The binder covers a surface of a Streptomyces reverse transcriptase/maturase family protein where a helix with exposed nonpolar side chains lies beside a β-sheet bearing both valines and acidic residues. The starting design is a 70-residue minibinder with three helices and a short strand.

Target sequence: GFRPNRRAHDAIAEIVYLAQRGYEVVLEADIEACFDNIDHVALMDRLRARISDKRVLALVKAFLKAGVMHHGIAKDTLTGTPQGGILSPLLANIALSALDEHFHAQWQSLMSGKYQREKRRKTGTGNWRLVRYADDFVVLVSGPAQRAEALREQVADVLAPLGLRLSD

Starting binder: QLPNDEESLLERVYEKFTPEQAREFLREFRRRLRRFASSSSSSSRRRRRFVPVRRPDLFALLREILADLQ

Computed backbone of the complex, before any changes:
Amino acid sequence: GFRPNRRAHDAIAEIVYLAQRGYEVVLEADIEACFDNIDHVALMDRLRARISDKRVLALVKAFLKAGVMHHGIAKDTLTGTPQGGILSPLLANIALSALDEHFHAQWQSLMSGKYQREKRRKTGTGNWRLVRYADDFVVLVSGPAQRAEALREQVADVLAPLGLRLSD
Amino acid sequence: QLPNDEESLLERVYEKFTPEQAREFLREFRRRLRRFASSSSSSSRRRRRFVPVRRPDLFALLREILADLQ
């Protein structure tokens, strides 16, 4: 289904499955300075859409205000607190679910049927899938390599409202 | 010996990898793709935007990573 990979094992399985079925072009990219640059307003808006508990929202807001996101996902090694260890993976998944949403909508609209995918292969348009676990992601493509270049711009555009940029 | 098909490879991953090892597999996969793309980029002036991956046999790459992490 549409659900994000819940374990790293599941992400590996998806990559293996796709690689065996002709998805051999890979967009590999990294997010520059992982949560150092995140737009706090945009992040909180995404949190409010998913979490109604005002105590949790206040805790996250205080966490962001204190600057404990200085080292991105690794900030828990800076403080050593259980709160940092719990919040950073949650925040990463909430922010980056924007990627899941973009590619899921695209898949459902353009690539969900076998006939749709066959037509896209024949015309050189290509088919692609995001595989993500936390802040580790790739997009696997069945199609021309220049399609992976175009997809990088899509990823960049999805991340920009969150204040995030791709490295190099 | 190394798994030679999808089912055998996944069986090894699900049965042998801790969550940490599975996460390291993903990081290593991305790292190798990045190094591979860097070394194969012939025009340094244009690569600053991103590095498209050459089309290696991805399954063979996955098998290599499995072997190295065991």
């Amino acid at each position: 289904g549409f659900r994000p990979n819940r374990r790293a094992h599941d992400a590996i399985a998806e990559i293996v499955y796709l690689a065996q079925r002709g998805y051999e072009v890979v967009l590999e990219a990294d997010i520059e300075a992982c949560f150092d640059n995140i737009d706090h307003v945009a992040l909180m808006d995404r949190l409010r859409a998913r979490i109604s508990d005002k105590r949790v929202l206040a805790l996250v807001k205080a966490f962001l205000k204190a600057g404990v996101m200085h080292h991105g996902i690794a900030k828990d090694t800076l403080t050593g607190t259980p709160q940092g260890g719990i919040l950073s993976p949650l925040l990463a998944n909430i922010a980056l679910s924007a990627l899941d949403e973009h590619f899921h909508a695209q898949w459902q609209s353009l690539m969900s049927g076998k006939y749709q995918r066959e037509k896209r292969r024949k015309t050189g348009t290509g088919n692609w899938r995001l595989v993500r676990y936390a802040d580790d992601f790739v997009v696997l493509v069945s199609g021309p390599a220049q399609r992976a270049e175009a997809l990088r711009e899509q990823v960049a555009d999805v991340l920009a409202p969150l204040g995030l940029r791709l490295s190099d | 010996q190394l798994p030679n098909d999808e089912e055998s490879l996944l069986e090894r991953v699900y049965e042998k990898f801790t969550p940490e090892q599975a996460r390291e597999f993903l990081r290593e996969f991305r790292r190798r793709l990045r190094r591979f793309a860097s070394s194969s980029s012939s025009s340094s002036r244009r690569r600053r935007r991103f590095v498209p991956v050459r089309r290696p046999d991805l399954f063979a790459l996955l098998r290599e990573i499995l072997a190295d992490l065991q």

All structures here are modelled, and every effect on binding is a prediction drawn from them. Each trial edits the baseline, the best design so far. Residues belong to the binder unless marked as the target's.

The predicted verdict on the first trial, E6→N/A22→I/R55→K/F59→L, is greatly reduced binding. N6 loses the salt bridge to target R21, and I22 reaches beyond target A8 and H9 to I12 and Y133. The binder shifts and Y14 loses its hydrogen bonds, perhaps because isoleucine needs more room than alanine.

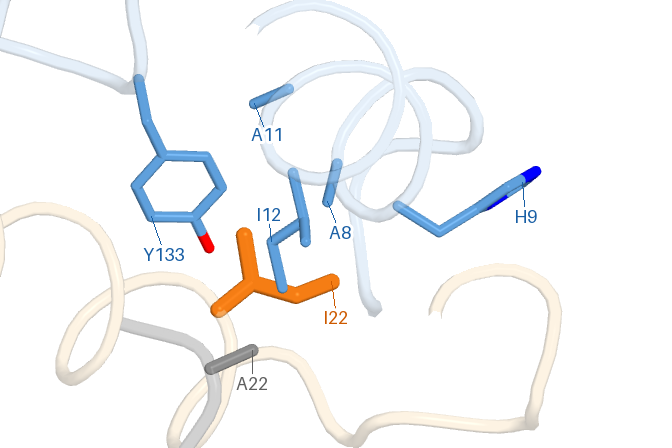
A22→I beside target A8, H9, I12 and Y133, with the old side chain gray, the new one orange and target residues blue. Dashes in these pictures mark polar contacts in a single prediction; a bond that most other predictions lack is treated as absent in the text.

The binder is next changed by A22→D/P52→A/L58→E, and severe impairment is predicted. No reliable bound arrangement emerges. A22 had rested against target A8 and H9, and L58 against target A19 and V26, so burying carboxylates there is a plausible cost.

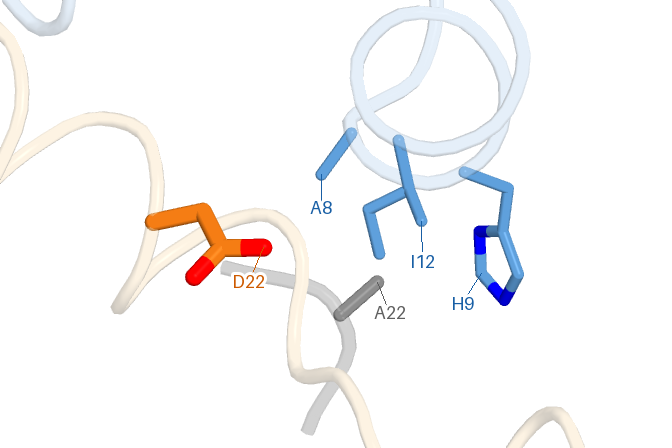
A22→D, superposed on the baseline pose, near target A8, H9 and I12.

F17→T/T18→Q/F29→M/L58→H on the target: probable impairment, and a large one. The binder cannot be placed with confidence. The edits replace nonpolar side chains that covered I12, I15 and A19 along the target helix.

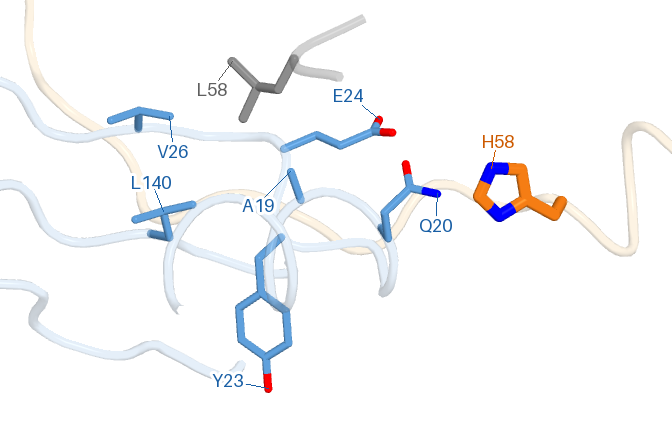
L58→H, superposed on the baseline pose, near target A19, Q20 and V26.

For R34→K/R48→M/R55→K, the computed verdict is reduced binding. The salt bridge from position 34 moves from target E28 to D30, K55 hydrogen-bonds to the backbone of target Q20, and position 48 still has no stable partner. These contacts do not explain the decline.

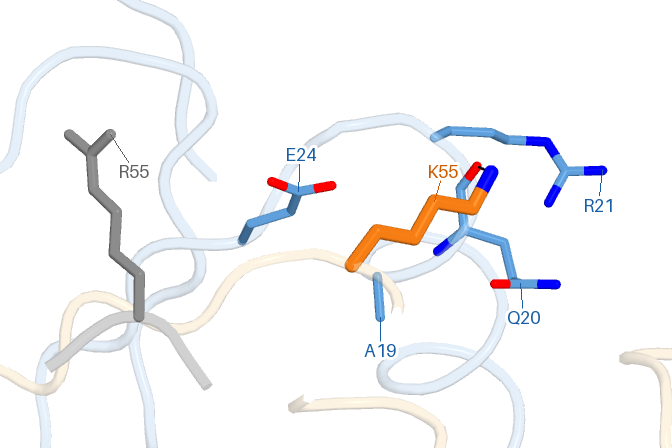
R55→K near target Q20 and E24, with the old binder superposed on the new pose.

After L26→S/R30→M/L58→M, much weaker binding is expected. Serine gives up leucine's packing against target A8 and A11. M30 finds nonpolar contacts but cannot replace arginine's salt bridges to target E28, D30 and D136, and the binder moves.

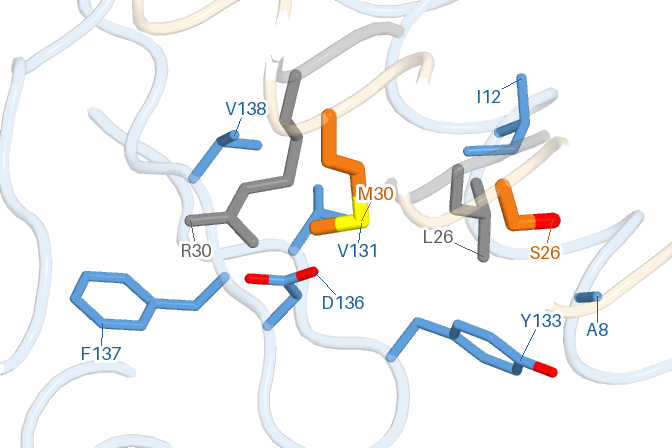
R30→M and L26→S near target I12, Y133 and D136, with the old binder superposed on the new pose.

L26→S/R30→Y/R34→N/R55→K brings a probable large impairment. Y30 lies against target F137 and V138, S26 hardly reaches the surface, and the pose shifts. Positions 30 and 34 both lose their charge, which may leave the target's acidic patch poorly compensated.

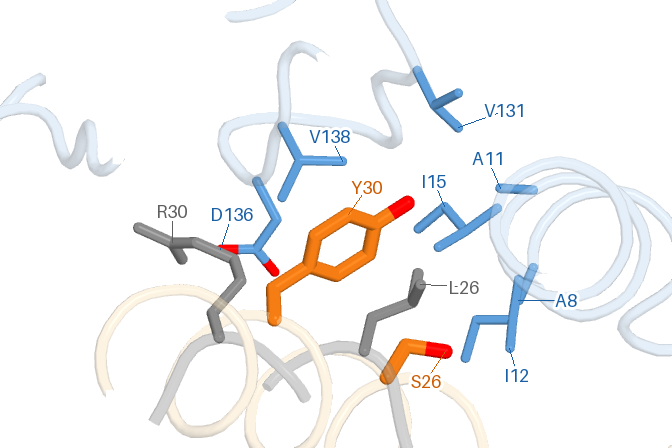
R30→Y and L26→S among target A8, I12, D136 and V138.

The modelled verdict on Y14→K/L26→K/L33→F/F50→W is sharply reduced binding. Without a dependable pose, only the old contacts offer clues. Y14 had hydrogen-bonded to target H9 and D10, while L26 sat among target A8, A11, I12 and Y133, an unlikely home for a charge.

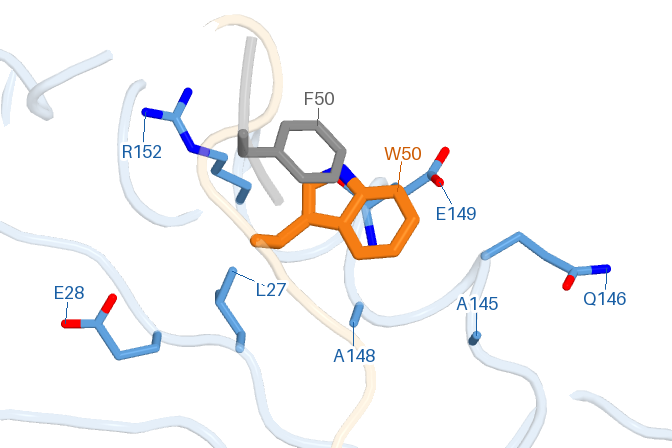
F50→W, superposed on the baseline pose, near target E149 and R152.

The design is changed by F50→Y/V53→L/L58→F, and a steep predicted loss follows. Y50 contacts target V25, A145, A148 and E149, and F58 extends to target I15 and L140, but E6 loses its salt bridge to target R21. The added bulk may disturb the fit elsewhere.

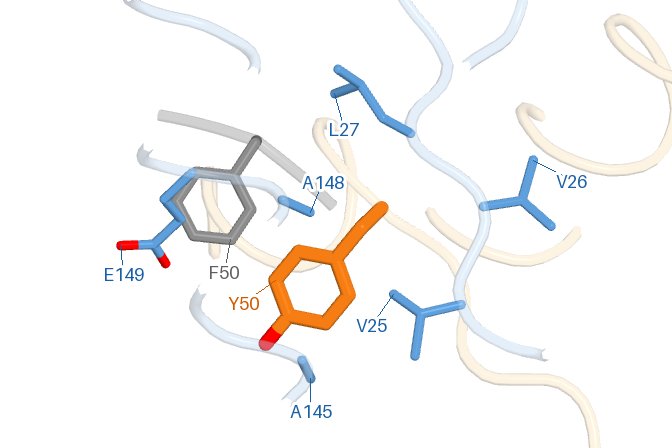
F50→Y near target V25, A145 and E149, with the old binder superposed on the new pose.

R30→K/R49→H/F59→M on the target: probable improvement. K30 keeps the salt bridges to target D30 and D136 and the hydrogen bond to the backbone of target A29. Whereas R49 only grazed the surface, H49 pairs backbone to backbone with target E28, possibly securing the binder's strand along the target's sheet. M59 covers target A19 and Q20 in place of V16 and Q20. No edit is isolated, and all three enter the baseline.

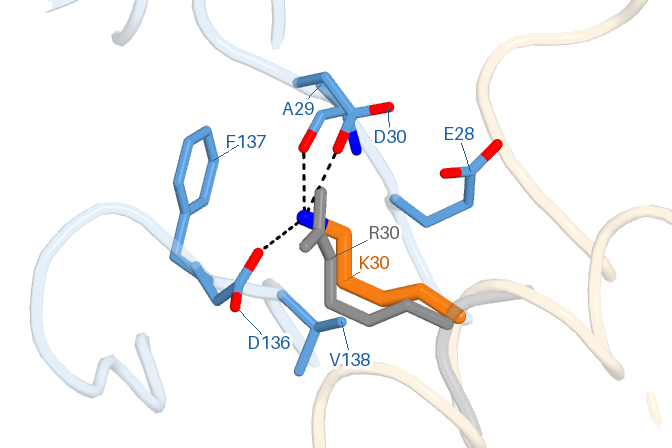
R30→K beside target E28, A29, D30 and D136.

The predicted verdict on E6→Q/R47→A/R55→K is much poorer binding. K55 preserves arginine's hydrogen bonds, and R47 had little contact to lose. The clearest change is that neutral Q6 lies against target V16 and Q20 without the salt bridge to target R21.

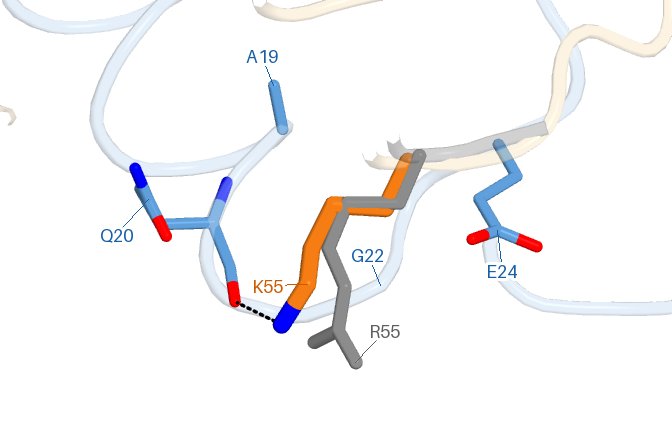
R55→K beside target A19, Q20 and E24.

Changing the binder by T18→S/P19→E/K30→R/V53→M has essentially no net computed effect. R30 regains a salt bridge to target E28, while R34 loses one to target D30. S18 and E19 remain peripheral, and M53 keeps the backbone bond to target E24. The baseline stands.

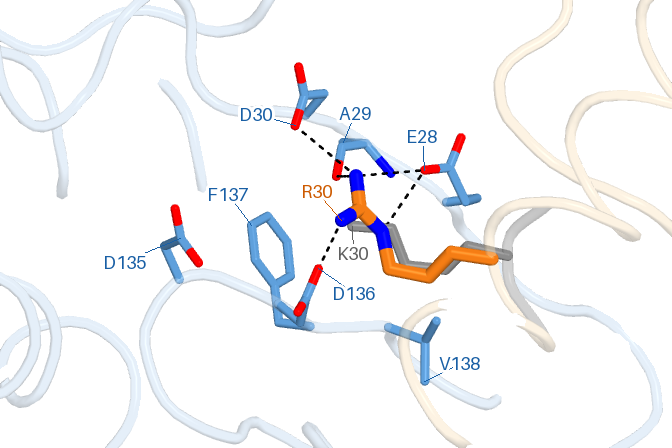
K30→R beside target E28, D30 and D136.

With P19→L/L26→I/L58→A, a large impairment is expected. The β-branched I26 contacts target A11 in place of V138, and A58 scarcely reaches target A19. Since position 19 stays marginal, the loss of the leucines' fit is the likelier cause.

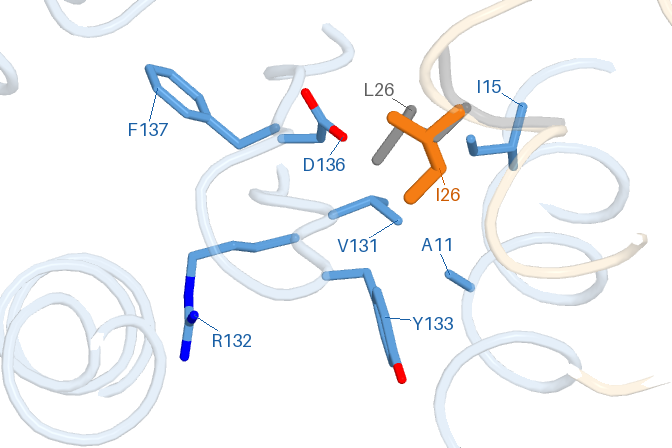
L26→I among target A11, I15, Y133 and D136.

For T18→L/P19→S/F50→I/V53→A, the modelled verdict is greatly reduced binding. No convincing complex is obtained. F50 had lain between V25 of the target's sheet and A145, A148 and E149 of a target helix, a space that isoleucine may fill poorly.

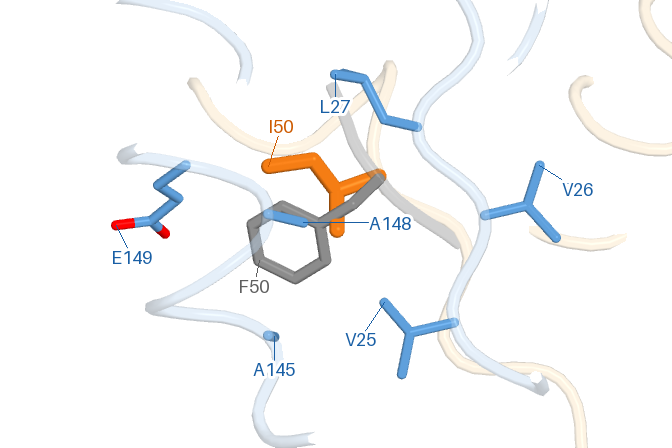
F50→I near target V25, A145, A148 and E149.

The binder is changed by E6→L/T18→Q/V51→W, with severe impairment predicted. Its placement is uncertain. Leucine cannot form a salt bridge with target R21, and tryptophan might disrupt the backbone pairing of position 51 with target V26.

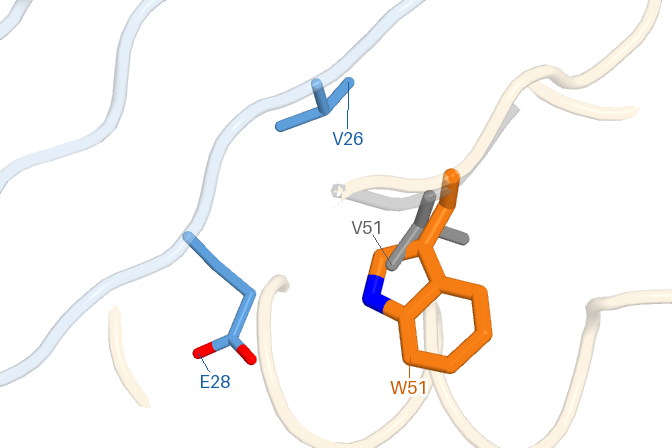
V51→W beside target V26 and E28.

L10→F/F17→L/R23→M/K30→F on the target: probable impairment. L17 and M23 retain their predecessors' contacts. F30 packs against target D136, F137 and V138 but forfeits lysine's salt bridges, and E6 parts from target R21. Nonpolar contact seems not to repay the lost charge pairing.

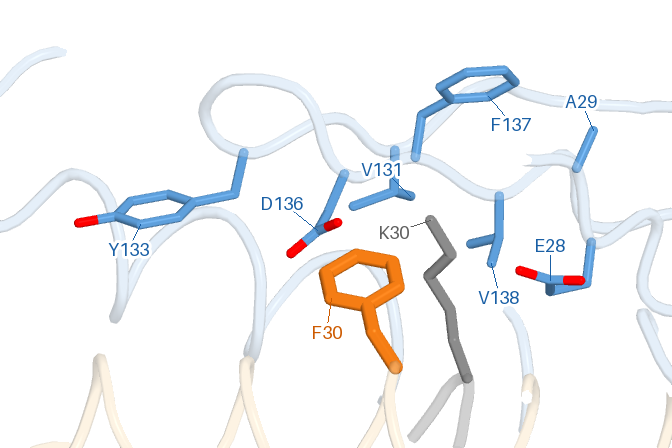
K30→F beside target D136, F137 and V138.

The computed verdict on V13→F/F50→N/R55→L is far weaker binding. F13 still meets target H9 and I12. However, small, polar N50 holds none of phenylalanine's contacts, and L55 loses the hydrogen bonds to target Q20 and E24, suggesting that the strand region loosens.

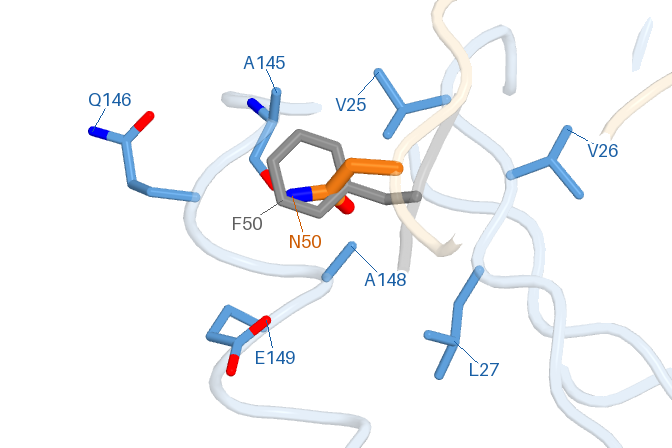
F50→N near target V25, A145, A148 and E149.

After L10→K/R34→I/F50→L, predicted binding is about unchanged. I34 abandons the salt bridges to target E28 and D30, and E6 loses its own, but K10 gains one with target E14, perhaps in compensation. L50 maintains packing through target L27, A148 and E149. The edits are not kept.

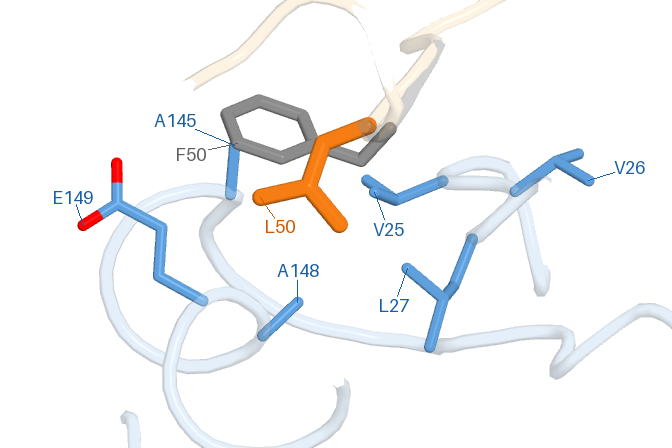
F50→L near target L27, A148 and E149.

T18→S/P19→E/P52→V/V53→M yields a probable improvement. V52 packs against target V25, which proline only brushed, and valine generally suits a β-strand better. S18 and E19 touch the target lightly, and M53 retains its backbone bond to target E24. Those three edits were neutral alongside K30→R, which points to P52→V, although the two variants also differ at position 30. All four edits are carried forward.

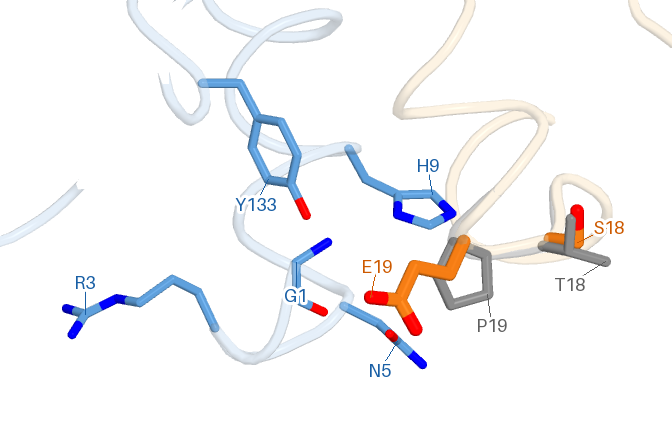
P19→E and T18→S near target N5, H9 and Y133.

The predicted verdict on F29→N/K30→E/R55→I/L58→E is greatly reduced binding. No trustworthy pose results. In the baseline arrangement, E30 would face like charges at target E28, D30 and D136, while N29 and E58 would bring polar groups against target I15, V26 and A19.

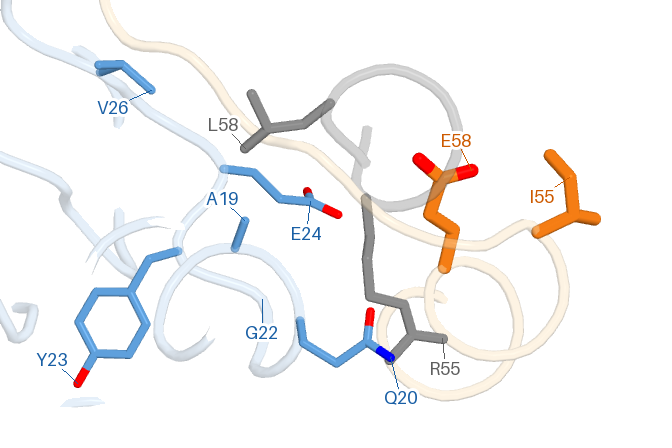
R55→I and L58→E, superposed on the baseline pose, near target A19, Q20 and E24.

The best design overall carries T18→S/P19→E/R30→K/R49→H/P52→V/V53→M/F59→M. It is predicted to bind far better than the start, and its interface is modelled with confidence.

Final binder: QLPNDEESLLERVYEKFSEEQAREFLREFKRRLRRFASSSSSSSRRRRHFVVMRRPDLMALLREILADLQ

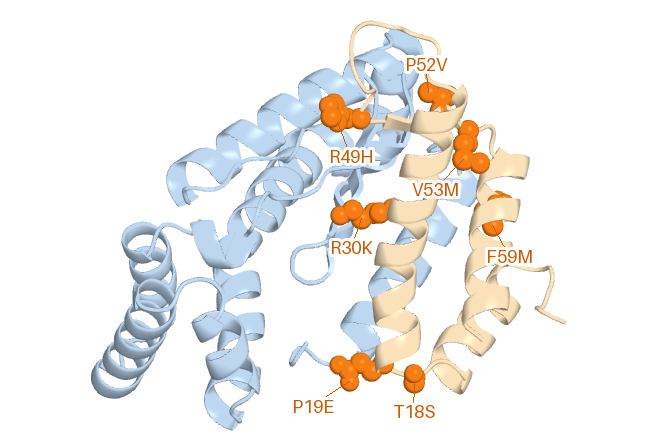
The final complex, with the target pale blue, the binder pale orange and side chains that differ from the start as orange spheres.

The predictions favor a binder that covers the target's helix and adjoining sheet with fitted nonpolar side chains: a small residue at 22, leucine at 26 and 58, and phenylalanine at 29. They favor lysine or arginine at 30, facing target D30 and D136, with support from E6 opposite target R21. The salt bridges from positions 6 and 34 appear dispensable in at least one setting, where a new one forms elsewhere.

They also favor backbone pairing of positions 49, 51 and 53 with target E28, V26 and E24, with phenylalanine or perhaps leucine at 50 and valine at 52. Because edits came in groups, each preference remains an inference. On that evidence, the changes to avoid are polar or charged residues at the nonpolar positions, larger or smaller replacements for L58, and a neutral or acidic residue at 30.